Side-chain edits to a minibinder against a hemerythrin family protein

The starting design is a 66-residue minibinder that lays its first and third helices against a largely helical surface of a hemerythrin family protein from a Rhodocyclaceae bacterium.

Target sequence: MPKPIRWNDSMLTGIEEIDRQHRVLVSTLNEVIAHLPDGASDELAERITRDLLSYTLYHFDAEQGLMHTFGYIDACGDDAARHLAQHQAFSERVEALRDQINRGEILDLTQVVRFLQKWLVGHIMNTDLRFGEFVRRERGGVGGSR

Starting design: MSSKEFEKVYDAIYKIIEDMKKNGEPITFESVAKEFIKFLKKNGIPESPTIFNLAQMRLMGFLKEQ

Predicted starting complex, target first:
Amino acid sequence: MPKPIRWNDSMLTGIEEIDRQHRVLVSTLNEVIAHLPDGASDELAERITRDLLSYTLYHFDAEQGLMHTFGYIDACGDDAARHLAQHQAFSERVEALRDQINRGEILDLTQVVRFLQKWLVGHIMNTDLRFGEFVRRERGGVGGSR
Amino acid sequence: MSSKEFEKVYDAIYKIIEDMKKNGEPITFESVAKEFIKFLKKNGIPESPTIFNLAQMRLMGFLKEQ
């Protein structure tokens, strides 16, 4: 199992719904890392991994809805397109992994957790923060006589 | 939290939501959290943000499946 994610304030986008969902993903990954090696049943391990993958897809849907609500697509077309492409590419991989679990195929769940952890931290730090910066500029309108 | 407690907690979240669905009760984070707090107290398990994040993850998964 990989090392747990150490949450810190540099991961905050400033968008409450997104930050809350990131906390759910990170804390759940850390619980999986802490407990699955130490005698979790195969059924628990598969169930919580499937739920974690499903929550990731829910999170993408919610984030994309907020990108539309805040006008990110229209204001930052190139950045938004790259952001959406990352979601699409990763969603395809997540769906494939979830389908394997549902078919009862043997997966190395340690590798699934490592894969999801690495991708999630990278996505937050490199892509979600850019969207967060855009929203902060829009809400921080005190300096926003543009 | 031990690994046995972790499994018991996660199973309880599933059962709470299943029972609410069967009984026709409103399924929201507030209603699930209320029942989950009763479970934690009955079993001597301290509340934490981490434990409620597990409940929120399962709830959102359930709602997406409907």
């Amino acid at each position: 199992m990989p090392k747990p994610i150490r949450w810190n304030d540099s991961m905050l986008t400033g968008i409450e719904e997104i930050d809350r969902q990131h906390r759910v993903l990170v804390s759940t990954l850390n619980e999986v890392i802490a407990h699955l090696p130490d005698g979790a049943s195969d059924e628990l391990a598969e169930r919580i991994t499937r739920d974690l993958l499903s929550y990731t897809l829910y999170h993408f849907d919610a984030e994309q809805g907020l990108m539309h609500t805040f006008g990110y697509i229209d204001a930052c077309g190139d950045d938004a397109a790259r952001h959406l492409a990352q979601h699409q590419a990763f969603s395809e991989r997540v769906e494939a992994l979830r389908d394997q679990i549902n078919r009862g195929e043997i997966l190395d769940l340690t590798q699934v957790v490592r894969f999801l952890q690495k991708w999630l931290v990278g996505h937050i730090m490199n892509t979600d923060l850019r969207f967060g910066e855009f929203v902060r500029r829009e809400r921080g309108g005190v300096g926003g006589s543009r | 939290m031990s690994s046995k407690e972790f499994e018991k907690v996660y199973d309880a979240i599933y059962k709470i939501i299943e029972d609410m669905k069967k009984n026709g009760e409103p399924i929201t984070f507030e209603s699930v959290a209320k029942e989950f707090i009763k479970f934690l107290k009955k079993n001597g398990i301290p509340e934490s943000p981490t434990i409620f994040n597990l409940a929120q993850m399962r709830l959102m998964g359930f709602l997406k499946e409907q």

On the binder's first helix, Phe6 and Tyr10 rest against the target's Leu44 and Ile48, while Asp11 pairs with its Arg47. On the third, Met57 lies among the target's Thr28, Ile48, Asp51, Leu52 and Tyr55. All structures and binding effects described here are model predictions, and experiments might show otherwise. Each round edits the binder's parent sequence, meaning the best design so far, and is compared with it.

Round 1. Changing phenylalanine 6 to leucine is predicted to tighten binding. Leucine meets the same target residues, Glu31, His35, Leu44 and Ile48, so the smaller side chain may simply fit better. Elsewhere, the binder's Met57 gains contact with the target's Val24, while its Glu7 loses a hydrogen bond to the target's Ser41. The edit is carried forward.

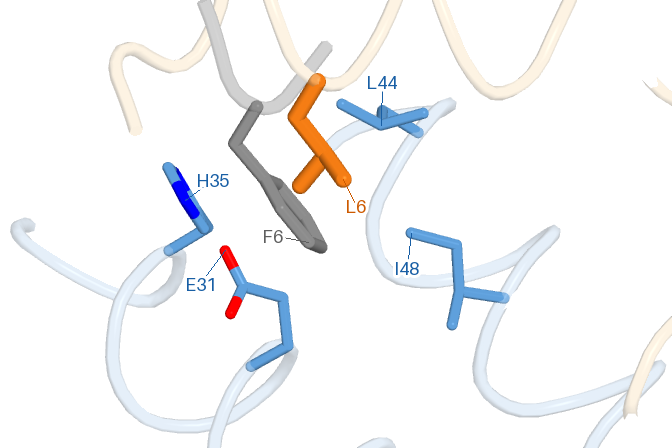
Phenylalanine 6 to leucine beside the target's Glu31, His35, Leu44 and Ile48, with the old side chain gray, the new one orange and target residues blue. The close-ups each come from a single predicted structure, whose polar contacts are dashed; the text goes by what most predictions agree on, which may be fewer bonds.

Round 2. With glutamate 7 to glutamine, asparagine 53 to threonine, methionine 57 to glutamine and lysine 64 to histidine, much predicted affinity is lost. The binder adopts a different pose, in which positions 7, 57 and 64 make no steady contact and Thr53 meets the target's Asp51 instead of Val24 and Ser27. Losing methionine's nonpolar packing is a plausible cause, but no edit is isolated.

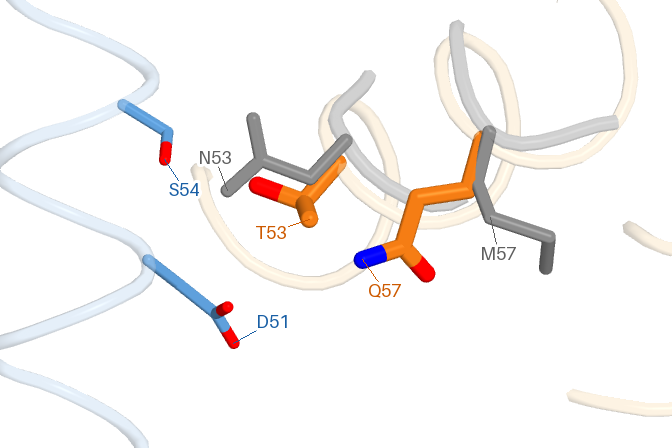
Methionine 57 to glutamine and asparagine 53 to threonine near the target's Asp51 and Ser54, with the old binder laid onto the new pose.

Round 3. Leucine 6 to tyrosine is of interest because it greatly impairs modelled binding. Tyrosine keeps the target's Glu31, His35 and Ile48 but loses Leu44, which both leucine and phenylalanine reach. The ring's bulk, together with its polar hydroxyl, probably suits this partly nonpolar site poorly, and Leu6 stays.

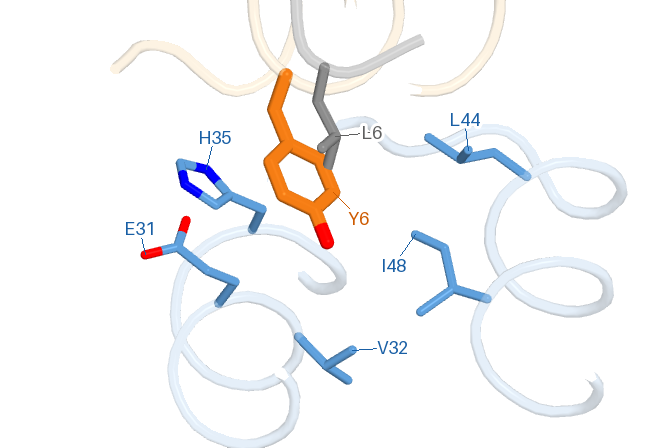
Leucine 6 to tyrosine among the target's Glu31, Val32, His35, Leu44 and Ile48.

Round 4. The aspartate 11 to tryptophan variant is predicted to perform far worse than the parent sequence. Tryptophan lies against the target's Arg47 but cannot replace the salt bridge, and the binder's Tyr14 loses its hydrogen bond to the target's Asp51. A complementary charge appears more useful here than a large surface.

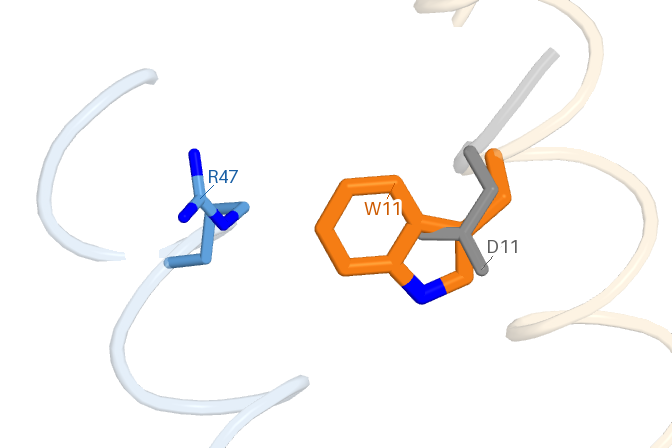
Aspartate 11 to tryptophan beside the target's Arg47.

Round 5. Lysine 64 to tyrosine gives tighter predicted binding and joins the parent sequence. Tyrosine gives up the salt bridge to the target's Asp61 but packs against that residue as well as Leu57 and Tyr58, a patch that plausibly suits a ring. The binder's Glu65 also exchanges an unfavorable approach to the target's Asp51 for a salt bridge with Arg98.

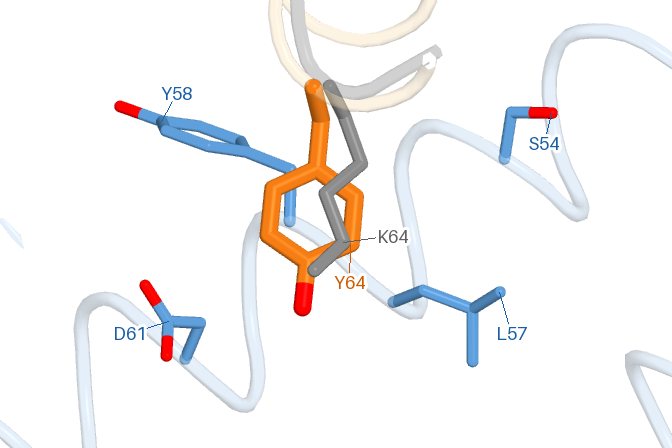
Lysine 64 to tyrosine near the target's Ser54, Leu57, Tyr58 and Asp61.

Round 6. As a result of glutamate 65 to histidine, computed affinity is essentially neither gained nor lost. The salt bridge to the target's Arg98 becomes a hydrogen bond, and histidine bonds to the backbone of Ser54 while touching Leu57. These contacts may offset the lost charge. Glu65 is retained.

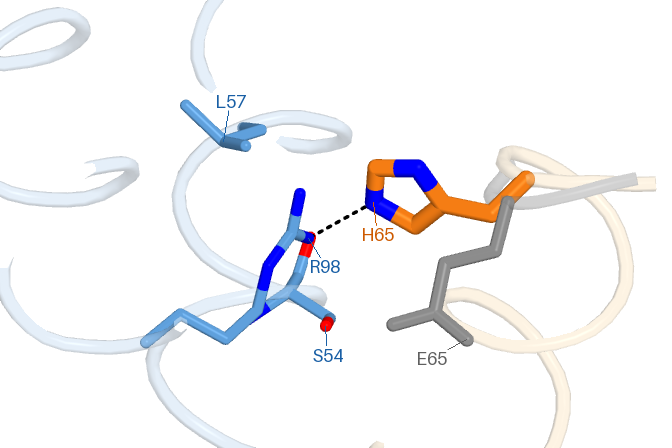
Glutamate 65 to histidine with the target's Ser54, Leu57 and Arg98.

Round 7. Asparagine 53 to valine merits attention because it sharply weakens predicted binding. Valine still sits against the target's Val24 and Ser27 but cannot hydrogen-bond to the serine, and the binder's Met1 loses its backbone bond to the target's His35. Ser27 seems to need a polar partner, although valine's branched shape could also fit poorly.

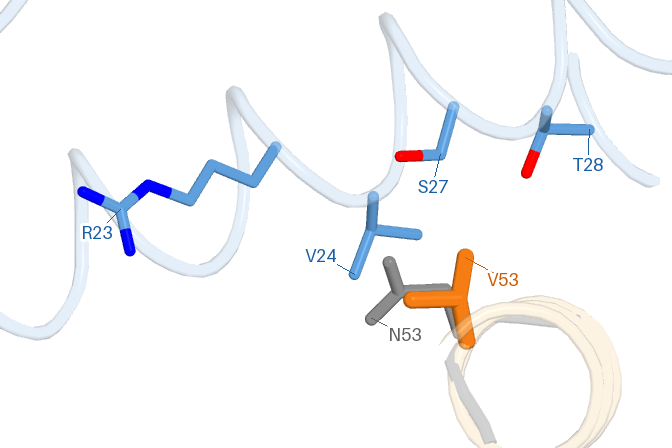
Asparagine 53 to valine near the target's Arg23, Val24, Ser27 and Thr28.

Round 8. The glutamine 56 to glutamate variant is modelled to perform on par with the parent sequence and is not kept. Glutamine only grazes the target's Arg20, Val24 and Tyr55, whereas glutamate forms a salt bridge, a packing contact and a hydrogen bond with them, respectively. The cost of drawing a charge out of water may cancel the benefit.

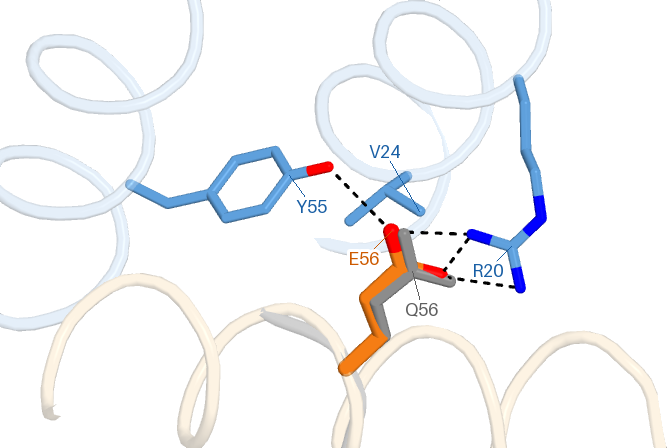
Glutamine 56 to glutamate facing the target's Arg20, Val24 and Tyr55.

Round 9. Together, methionine 1 to asparagine, leucine 6 to glutamate, leucine 54 to alanine and tyrosine 64 to tryptophan make predicted binding far looser. The variant cannot be placed reliably on the target, so its contacts are unknown. A charge where Leu6 met the target's Leu44 and Ile48 is chemically suspect, but any of the edits could contribute.

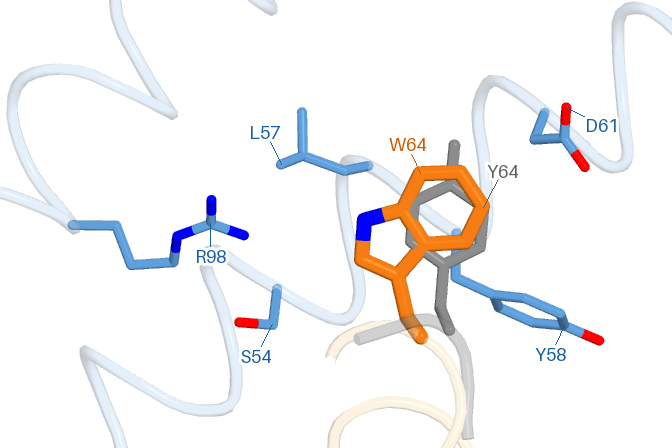
Tyrosine 64 to tryptophan with the target's Ser54, Leu57, Tyr58, Asp61 and Arg98.

Round 10. Following serine 3 to glutamine, tyrosine 10 to isoleucine, tyrosine 14 to glutamine and glutamate 65 to glutamine, computed affinity falls steeply. Position 3 trades hydrogen bonds with the target's His35 and Asp38 for contact with Leu44. Both tyrosine bonds to the target's Asp51 disappear, and Gln65 only brushes its Ser54 and Arg98. The combined loss of polar contacts probably matters, though the shares cannot be separated.

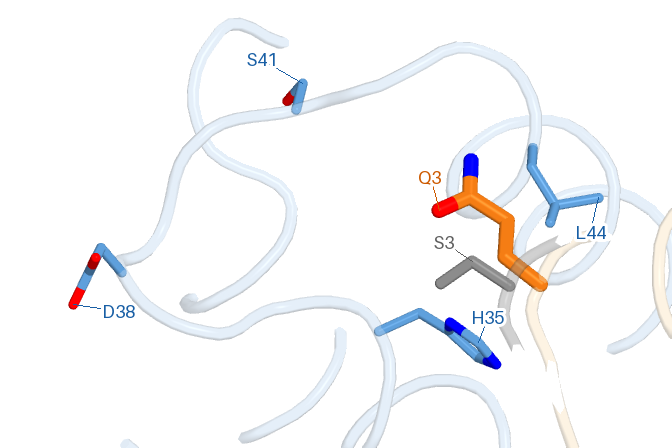
Serine 3 to glutamine near the target's His35, Asp38, Ser41 and Leu44.

Round 11. The combination of methionine 20 to leucine, glutamate 35 to aspartate, glutamine 56 to glutamate and glycine 61 to alanine is of interest because it improves modelled binding. Binder positions 20 and 35 have no steady target contact before or after. Glu56 pairs with the target's Arg20, and Ala61 packs against Asp51, where glycine only skimmed Ser54 and Tyr55. Alanine may also steady the third helix. The position 56 edit was neutral alone, and none of the others is isolated. All four are carried forward.

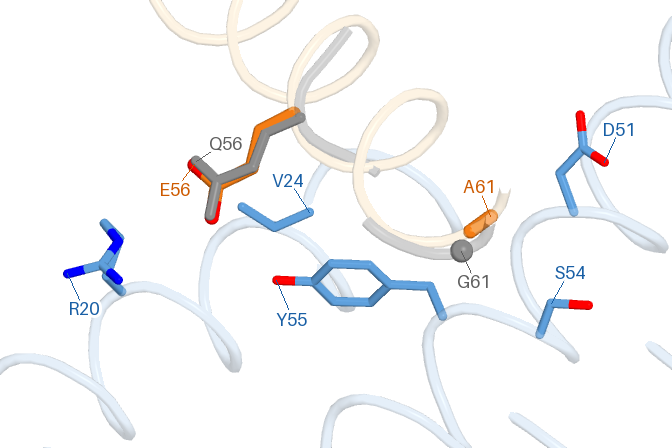
Glutamine 56 to glutamate and glycine 61 to alanine with the target's Arg20, Val24, Asp51, Ser54 and Tyr55.

Round 12. The asparagine 53 to glutamate variant is expected to bind about as well as the parent sequence. Glutamate preserves both the packing against the target's Val24 and Ser27 and the hydrogen bond to Ser27. Set beside valine, this supports the inference that the bond matters more than the residue supplying it. Asn53 stays.

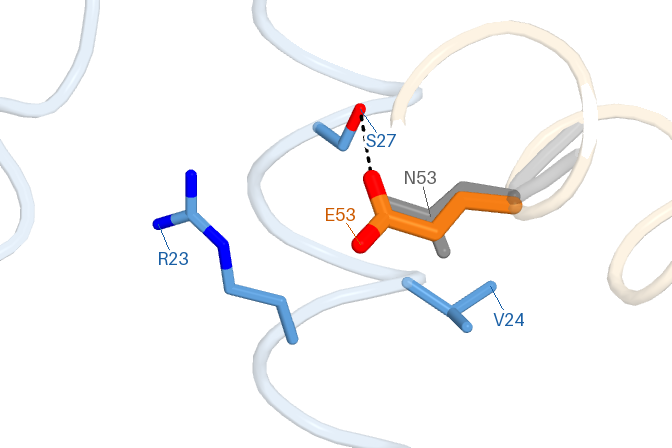
Asparagine 53 to glutamate beside the target's Arg23, Val24 and Ser27.

Round 13. Methionine 57 to tryptophan makes predicted binding much looser. Tryptophan retains the target's Val24, Thr28, Asp51, Leu52 and Tyr55 and adds Leu25, so its contacts alone do not explain the decline. The rigid ring may crowd a site that flexible methionine fits. The binder's Glu65 also loses a salt bridge that it makes with the target's Arg50 in the parent sequence.

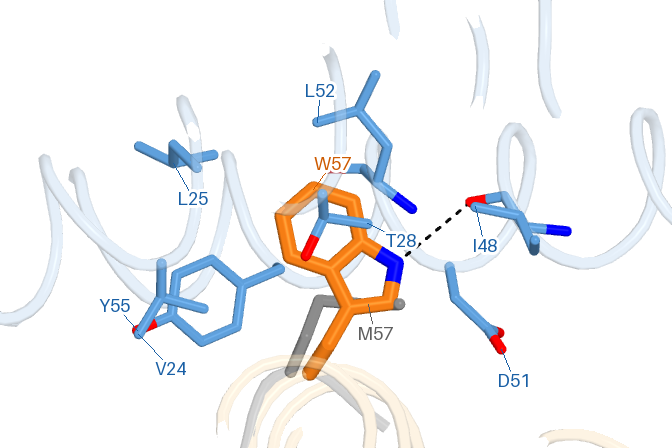
Methionine 57 to tryptophan among the target's Val24, Leu25, Thr28, Ile48, Asp51, Leu52 and Tyr55.

Round 14. With alanine 61 to valine, computed affinity is about unchanged. Valine reaches the target's Ser54 and Tyr55 as well as Asp51, but the binder's Arg58 now approaches the like-charged target Arg50. Gains and costs may balance, and Ala61 remains.

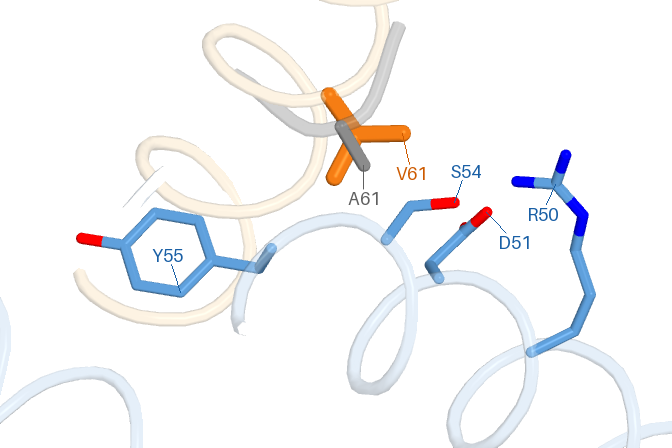
Alanine 61 to valine near the target's Arg50, Asp51, Ser54 and Tyr55.

Round 15. Glutamate 56 to lysine is worth examining because it hardly moves predicted binding. Reversing the charge removes the salt bridge to the target's Arg20 and leaves the contact with Val24. As in round 8, that bridge appears to contribute little. The parent sequence keeps Glu56.

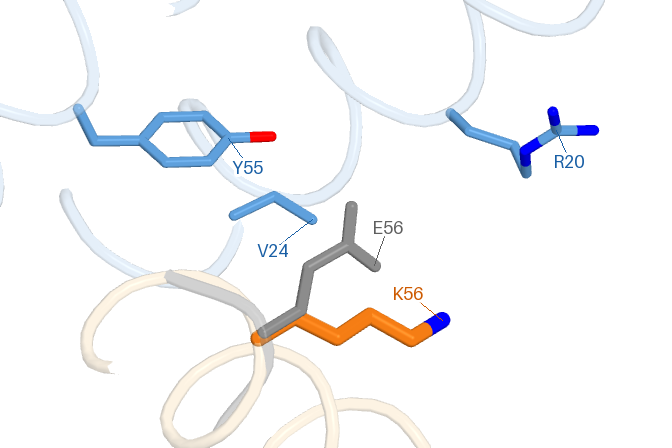
Glutamate 56 to lysine facing the target's Arg20, Val24 and Tyr55.

Round 16. The glutamate 65 to glutamine variant is modelled to perform worse than the parent sequence. The neutral amide keeps a hydrogen bond to the target's Ser54 and avoids repulsion from Asp51, but loses the salt bridges to Arg50 and Arg98. Histidine, tolerated in an earlier parent sequence, still engaged Arg98 and added packing, so glutamine probably suffers from offering no such compensation.

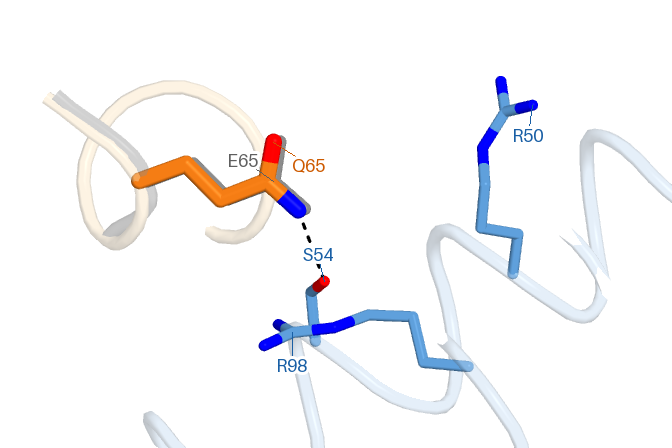
Glutamate 65 to glutamine with the target's Arg50, Ser54 and Arg98.

Round 17. Methionine 60 to glutamine leaves predicted binding practically indistinguishable from that of the parent sequence. Both side chains lie against the target's Tyr55 and Tyr58, suggesting that reach matters more here than polarity. Met60 is retained.

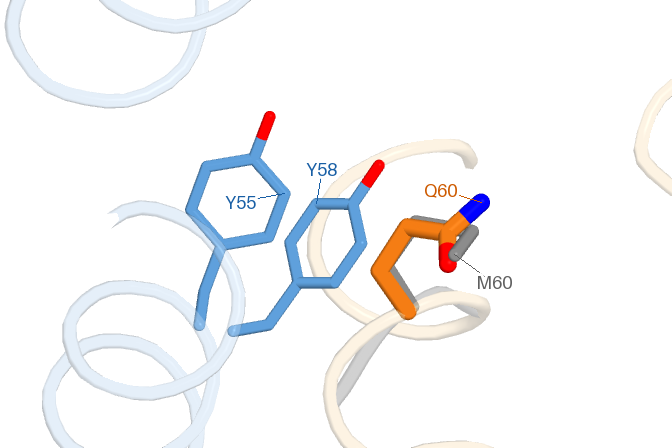
Methionine 60 to glutamine against the target's Tyr55 and Tyr58.

The best design is that of round 11, carrying Leu6, Leu20, Asp35, Glu56, Ala61 and Tyr64. It is predicted to bind far better than the starting design, with a confidently modelled interface.

Final design: MSSKELEKVYDAIYKIIEDLKKNGEPITFESVAKDFIKFLKKNGIPESPTIFNLAEMRLMAFLYEQ

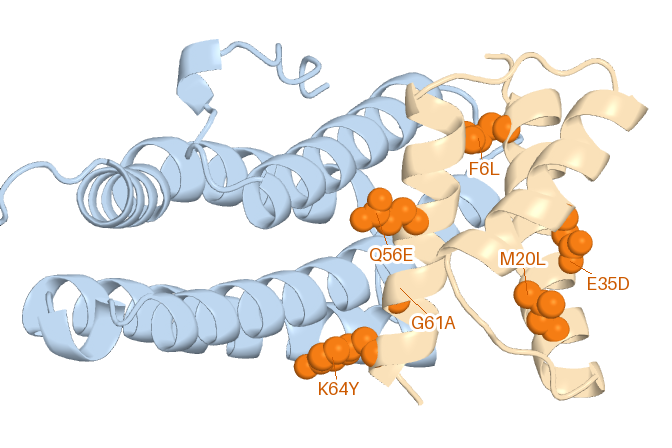
The whole final complex, with the target pale blue, the binder pale orange and the side chains that differ from the start as orange spheres.

On the binder's first helix, the predictions favor leucine at position 6 against the target's Leu44 and Ile48, and an acidic residue at 11 facing Arg47. Binder Ser3, Tyr10 and Tyr14 supply hydrogen bonds to the target's His35, Asp38 and Asp51, although their value is tested only jointly. On the third helix, the predictions favor a hydrogen-bonding side chain at 53 for the target's Ser27, flexible methionine at 57, tyrosine at 64 over the target's Leu57 and Tyr58, and glutamate or histidine at 65 to engage its Arg98. Binder positions 56 and 60 tolerate the changes tried, and 61 accepts alanine or valine. The predictions argue against bulky rings at 6, 11 and 57, and against edits that remove the polar contacts at 53 or 65 without replacing them.